The target is a transcriptional regulator from Methanocella, or possibly one domain of it.

Target sequence: MAEATVEELAGYVSGSVKRKQIVDVLNKNGSETFEALGKLTRTPRNMLEKVLKDMLEKGVIKKQNDAYALTENGVAVVNVLHSMR

Starting nanobody, numbered sequentially rather than by an antibody scheme: QVQLVESGGGLVQAGGSLRLSCAASGRTYIIITVGWFRQAPGKEREFVAAITTARGRTYYADSVKGRFTISRDNAKNTVYLQMNSLKPEDTAVYYCAATSKLGGDVRDPSTYSYWGQGTQVTVSS

Backbone model:
């Protein structure tokens, strides 16, 4: 876990349409509430809860108050994914 | 694979300034932290400064705070170390290092996977 690399985390994100969509929204908008993420990514509540929980555990996103945002690691992932296009 | 090339070392009088550059090439998009280390003869390699690529967060050894400034030019994949108020004890080979590791200690040389060849800085009294 402590030896994970940004390219490994980028693979985790890009391996899921929803994880990629969430990262893209947060990169563009900075932070979003759970309800806003659901609307912006068209993700049902139950699915969104599971995806966000996993992304929090992986350290891609953080929760501050009632909103989600990219961690520094999450921003680094965006840089990797952008360069791969 | 990432390659790092340092430049800007040289001979300077105490109280003077130098600016070191670290140019990265190759798979530069995987770099999340760039660090500067230095090693004087007979001593262990010592952390000097580091900067993160995502948000530009900076770290300094206590011995250089207020005198050295690390910065990054994202467009050129180049990190700089501005060294002011130089002292004879700053004399060393300065190494640039880079890592893609997420959880490593930026002050620990073992965190860094890619190393430059080093550039000599000599501060005369």
């Amino acid at each position: 876990m402590a030896e994970a690399t940004v390219e490994e985390l980028a693979g985790y994100v890009s391996g899921s349409v929803k994880r990629k969509q969430i990262v893209d929204v947060l990169n563009k908008n900075g932070s979003e509430t759970f309800e806003a993420l659901g609307k912006l990514t068209r993700t049902p509540r139950n699915m969104l809860e599971k995806v966000l929980k996993d992304m929090l555990e992986k350290g891609v996103i953080k929760k501050q108050n009632d909103a989600y945002a990219l961690t520094e690691n999450g921003v680094a992932v965006v840089n990797v994914l952008h360069s791969m296009r | 694979q990432v390659q790092l090339v340092e430049s800007g070392g040289g001979l300077v009088q105490a109280g003077g300034s130098l600016r070191l550059s670290c140019a990265a090439s190759g798979r530069t998009y995987i770099i999340i932290t760039v660090g500067w280390f230095r090693q004087a003869p007979g001593k262990e390699r010592e952390f000097v400064a580091a900067i993160t690529t995502a948000r530009g967060r900076t770290y300094y050894a206590d011995s250089v705070k207020g005198r050295f400034t690390i910065s990054r030019d994202n467009a050129k994949n180049t990190v700089y170390l501005q060294m002011n108020s130089l002292k004879p004890e700053d004399t060393a080979v300065y190494y640039c290092a880079a890592t893609s590791k997420l959880g490593g200690d930026v002050r620990d040389p073992s965190t860094y996977s890619y190393w430059g060849q080093g550039t000599q800085v000599t501060v005369s009294s």

All structures and binding changes below are computed predictions, not experimental observations.

The first mutant, I32M+G104Y, is a poorer predicted binder than the starting design, which remains the reference. In CDR1, M32 keeps isoleucine's contact with target V6 and also reaches A76, while Y104 in CDR3 only grazes target A2. Meanwhile CDR2 loses packing against target E72 and V75, and a hydrogen bond to the L70 backbone. The added bulk may shift the binder, but neither substitution can be singled out.

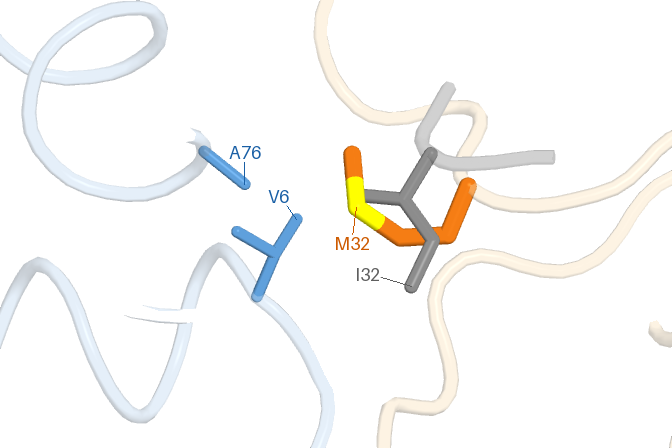
I32M beside target V6 and A76, with the old side chain in gray, the new one in orange and target residues in blue. Only one of the repeated predictions is pictured each time, with dashes for its possible hydrogen bonds; a bond that most other predictions lack is treated as absent in the text.

S100K also gives a poorer predicted binder. This CDR3 serine makes a backbone hydrogen bond with target V6 and another hydrogen bond to E7. Lysine keeps the first, turns the second into a salt bridge and touches target T5, and binder R27 pairs with E7 too. The contacts don't explain the drop, though exposed salt bridges often barely repay the cost of shedding water.

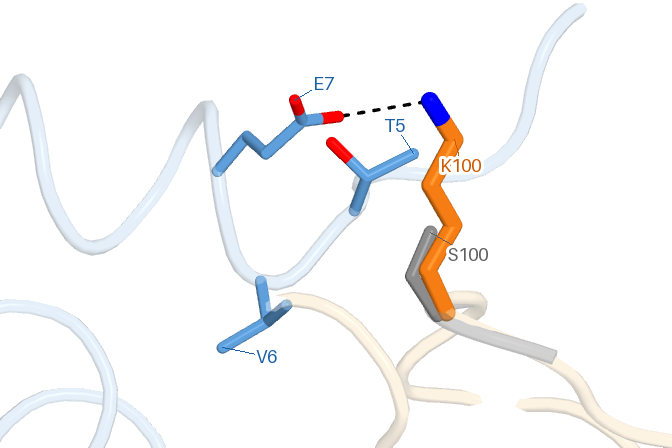
S100K with target T5, V6 and E7.

With R55F in CDR2, the design is a better predicted binder and becomes the reference. Arginine hydrogen-bonded to the backbone of target L70 but sat near K62, another positive charge. Phenylalanine lies against target T71, E72 and V75 and retains the backbone hydrogen bond to E72, while binder R57 gains a salt bridge to that glutamate. Trading repulsion for nonpolar contact probably helps.

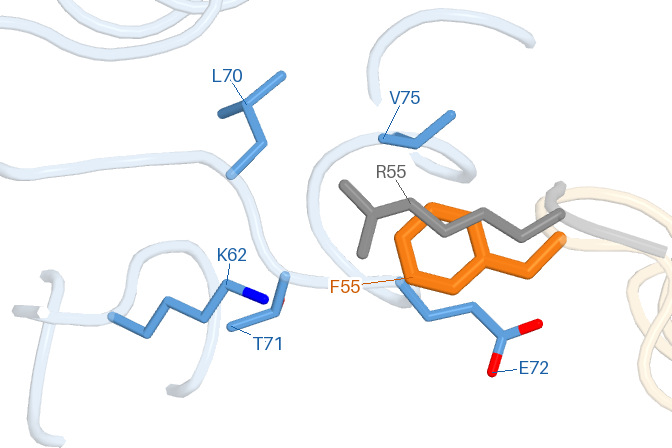
R55F among target K62, L70, T71, E72 and V75.

F55E, at the same position, is a far poorer predicted binder. It gives up the contacts with target T71 and V75 and the backbone hydrogen bond, and places a carboxylate next to that of target E72. Lost packing and charge repulsion are both likely costs, so F55 stays.

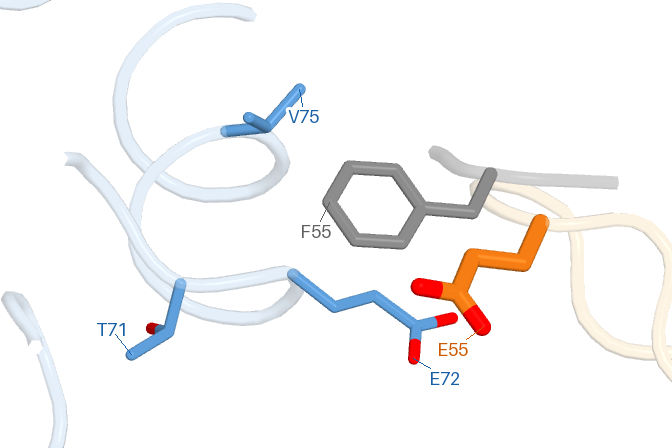
F55E with target T71, E72 and V75.

I32V makes a better predicted binder and joins R55F in the reference. Valine is one methylene smaller than isoleucine and rests against the same target residue, V6. No new contact accounts for the gain; the smaller branched side chain may simply fit more comfortably.

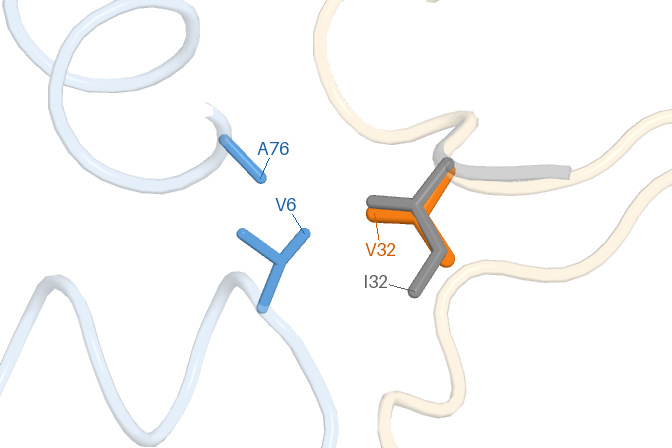
I32V near target V6 and A76.

I30L in CDR1 leaves predicted binding about the same and is not kept. Leucine lies against target E7, as isoleucine does. That glutamate loses its hydrogen bond from binder S100 and gains a salt bridge from binder R27, changes that may offset each other.

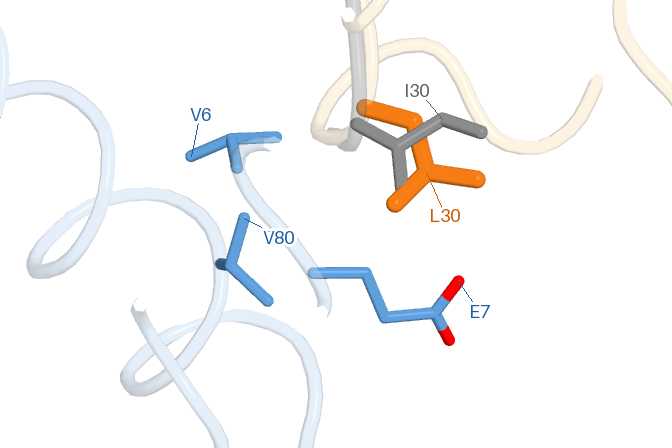
I30L with target V6, E7 and V80.

I30W is a much poorer predicted binder. Tryptophan still touches target E7, but binder Y29 loses contact with target V80, and the hydrogen bond from S100 to E7 disappears. The leucine mutant lost that bond without a net cost, so a likelier cause is the large ring disturbing how CDR1 sits.

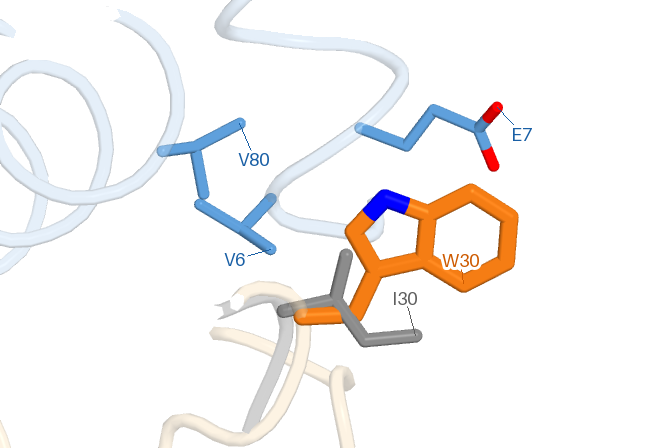
I30W alongside target V6, E7 and V80.

The double mutant T52E+S100G is a far poorer predicted binder. In CDR2, T52 both hydrogen-bonds to target E72 and nestles against it. Glutamate replaces this with a like-charge encounter, and binder F55 loses its backbone bond to E72. G100 keeps the backbone pairing with target V6 but has no hydroxyl for E7. Either change could be costly.

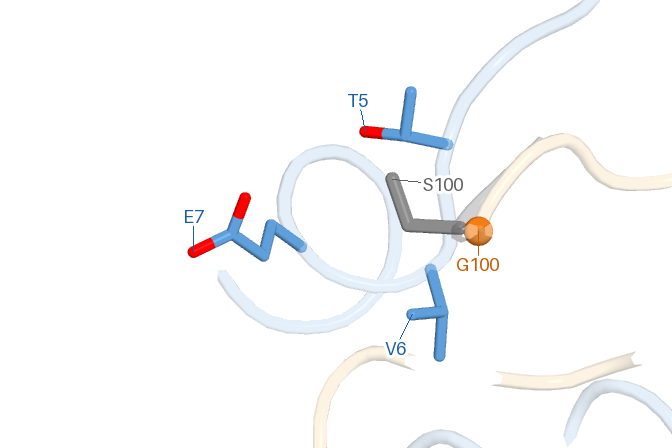
S100G with target T5, V6 and E7.

T52N on its own yields a much poorer predicted binder. Asparagine can donate hydrogen bonds, yet here it only brushes target E72, and the backbone bond from binder F55 is lost again. Polarity alone seems insufficient: threonine's short, branched shape probably puts its hydroxyl just where E72 can use it.

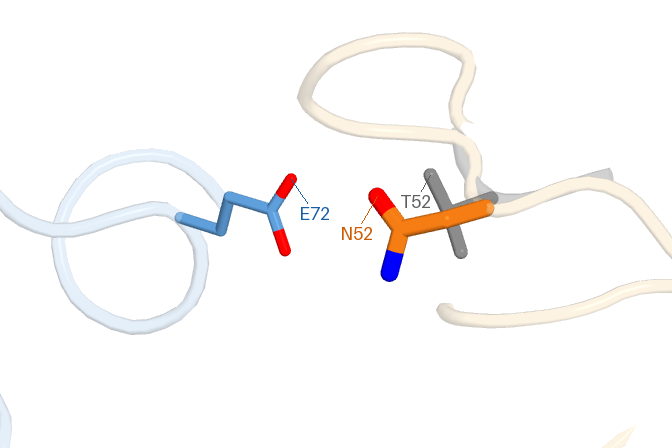
T52N next to target E72.

K101R in CDR3 is neither a better nor a poorer predicted binder, and the reference keeps its lysine. That residue skims target E3, A4 and T5, while arginine skims just the last two. Little seems to depend on which positive side chain occupies this marginal position.

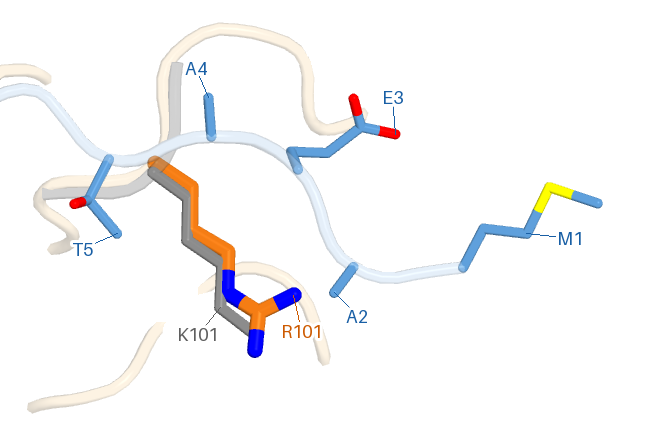
K101R beside target residues M1 through T5.

Predicted binding is also about level for G104D, which is not adopted. In the current reference, this CDR3 glycine forms a backbone hydrogen bond with target A2, whereas aspartate makes no lasting contact. The bond likely contributes little, as chain ends are often mobile.

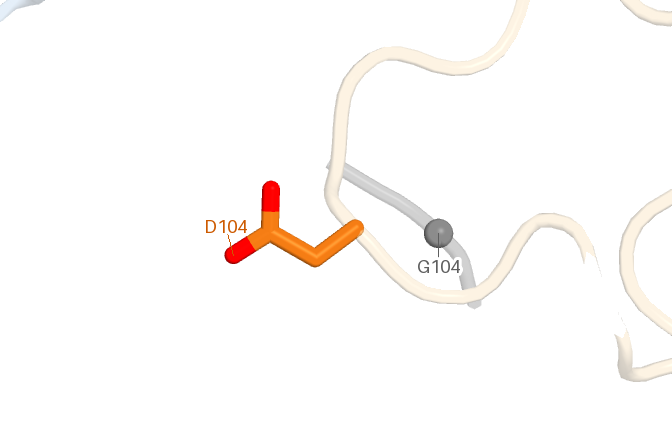
G104D, with the old binder overlaid on the new pose and no target residue near enough to draw.

I30H is a far poorer predicted binder. Histidine keeps the contact with target E7, adds a hydrogen bond to it and reaches V80, so the contacts don't explain the result. Taken with the leucine and tryptophan mutants, it suggests that this position suits an aliphatic side chain better than a ring.

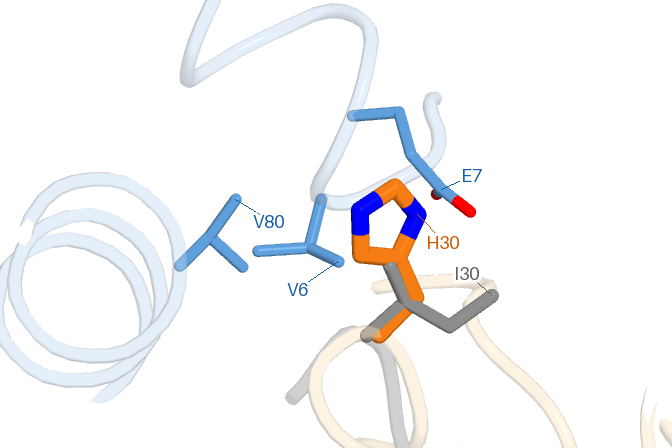
I30H with target V6, E7 and V80.

Y29R+S100R likewise gives a much poorer predicted binder. In CDR1, tyrosine covers target V80 and S83, while arginine retains only S83. R100 behaves like the earlier lysine, keeping the backbone bond to target V6, touching T5 and forming a salt bridge with E7, as binder R27 also does. Uncovering the nonpolar V80 may add to a penalty at position 100, but the two effects can't be separated.

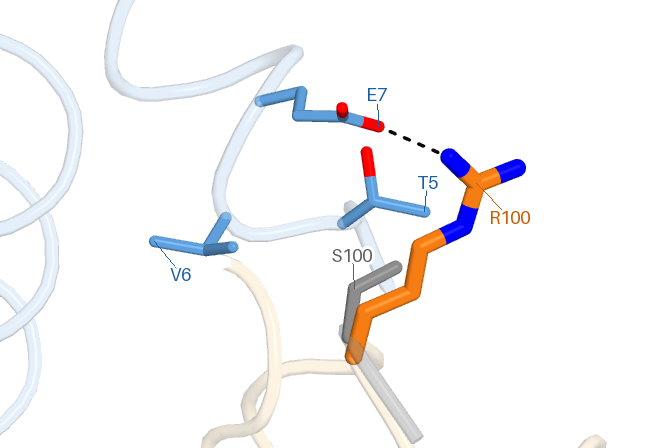
S100R with target T5, V6 and E7.

G56S in CDR2 makes no real difference to predicted binding, so glycine stays. Both residues make only glancing contact with target E72, and the added hydroxyl finds no steady partner on the target.

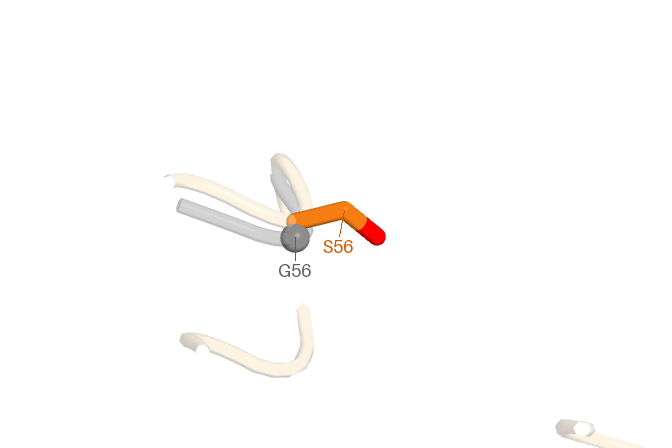
G56S, with no target residue close enough to be shown.

K101R+G103N is a better predicted binder, and both CDR3 substitutions enter the reference. R101 skims target E3, A4 and T5 as lysine did. G103 only grazed target A2 and A4, but asparagine forms a hydrogen bond to target N73, an amide pairing in which either side can donate or accept. Since K101R alone was neutral on the same reference, N103 is the likely source of the gain.

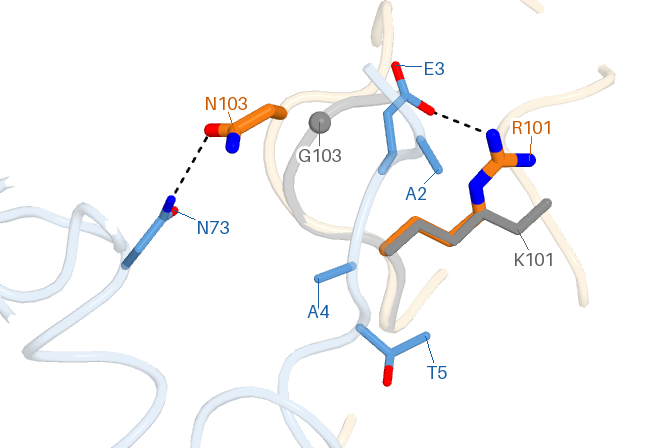
K101R+G103N with target A2, E3, A4, T5 and N73.

Against this reference, T52A is a poorer predicted binder. Alanine lacks threonine's hydroxyl and loses both the hydrogen bond and the packing with target E72. Binder A54 also leaves target A76, and F55 loses its backbone bond to E72, suggesting that T52 helps hold the whole loop in place.

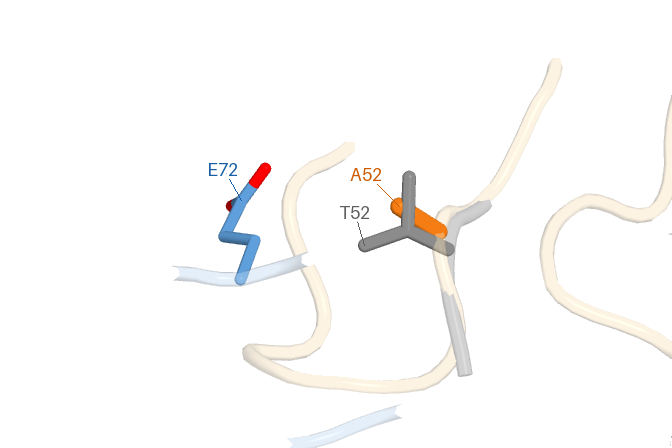
T52A near target E72.

L102Q is a far poorer predicted binder, and its position on the target cannot be modelled reliably. This CDR3 leucine pairs its backbone with target A4 and sits among A4, T5, V6, L9 and N73. Glutamine's contacts are unknown, but a polar amide is presumably a poor substitute in this largely nonpolar niche.

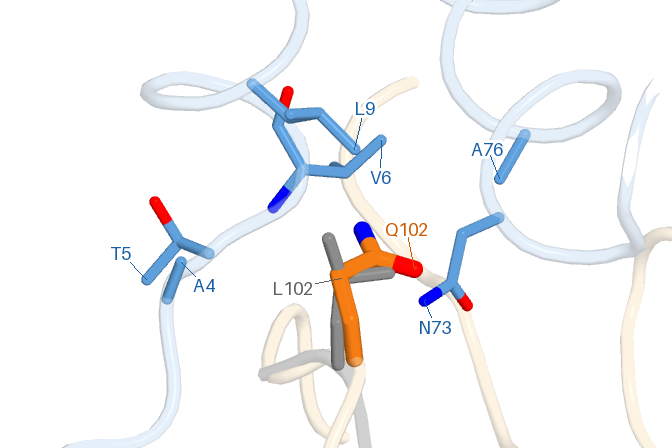
L102Q overlaid on the earlier design's pose, among target A4, T5, V6, L9, N73 and A76.

T52N+F55H comes out as a much poorer predicted binder. N52 makes no stable contact with the target. H55 touches target E72 and hydrogen-bonds to it but lacks phenylalanine's contacts with T71 and V75, and binder A54 loses its hold on E72. T52N alone was already very costly on an earlier reference, so histidine's share is unclear.

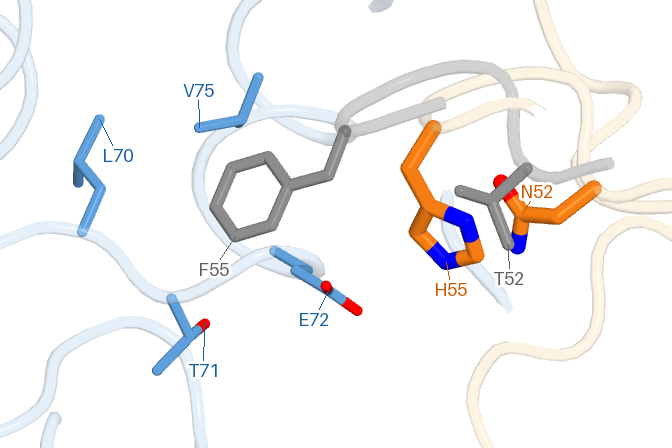
T52N+F55H with target L70, T71, E72 and V75.

T52Y+G104R is a poorer predicted binder. Tyrosine hardly reaches target E72, and R104 has no steady contact where glycine grazed target E3. Binder A54 loses target A76, F55 loses its backbone bond to E72, and L102 no longer rests against A4. The damage around CDR2 resembles that in the other T52 mutants, though G104R may contribute.

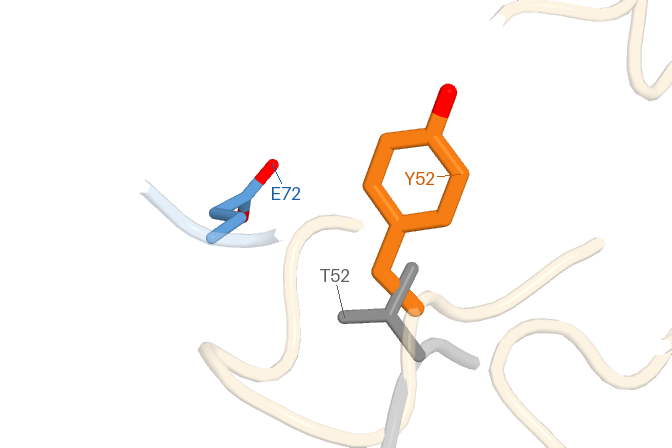
T52Y beside target E72.

The best design carries I32V+R55F+K101R+G103N. It is a far better predicted binder than the start, with a confidently modelled interface.

Final sequence: QVQLVESGGGLVQAGGSLRLSCAASGRTYIIVTVGWFRQAPGKEREFVAAITTAFGRTYYADSVKGRFTISRDNAKNTVYLQMNSLKPEDTAVYYCAATSRLNGDVRDPSTYSYWGQGTQVTVSS

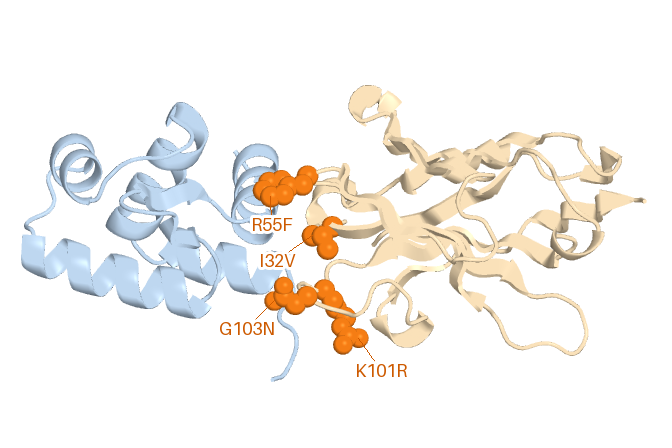
The whole final complex, with the target in pale blue, the binder in pale orange and side chains that differ from the start as orange spheres.

For this target, the predictions favor well-fitted nonpolar side chains supported by short hydrogen bonds. In CDR3, that means leucine at 102 against target V6 and L9, serine at 100 bonding to V6 and E7, and asparagine at 103 for N73. In CDR2, they favor threonine at 52 for target E72 and phenylalanine at 55 over T71 and V75, with binder A54 and R57 completing the contacts around E72. In CDR1, they favor valine at 32 against target V6 and isoleucine or leucine at 30, while the retained Y29 covers target V80 and S83. Binder positions 56, 101 and 104 tolerate the single substitutions tried.

The changes to avoid, by the same predictions, are replacing binder T52, putting acidic residues beside target E72, making position 102 polar, placing rings at 30, and using long positive side chains at 100, even though they form salt bridges.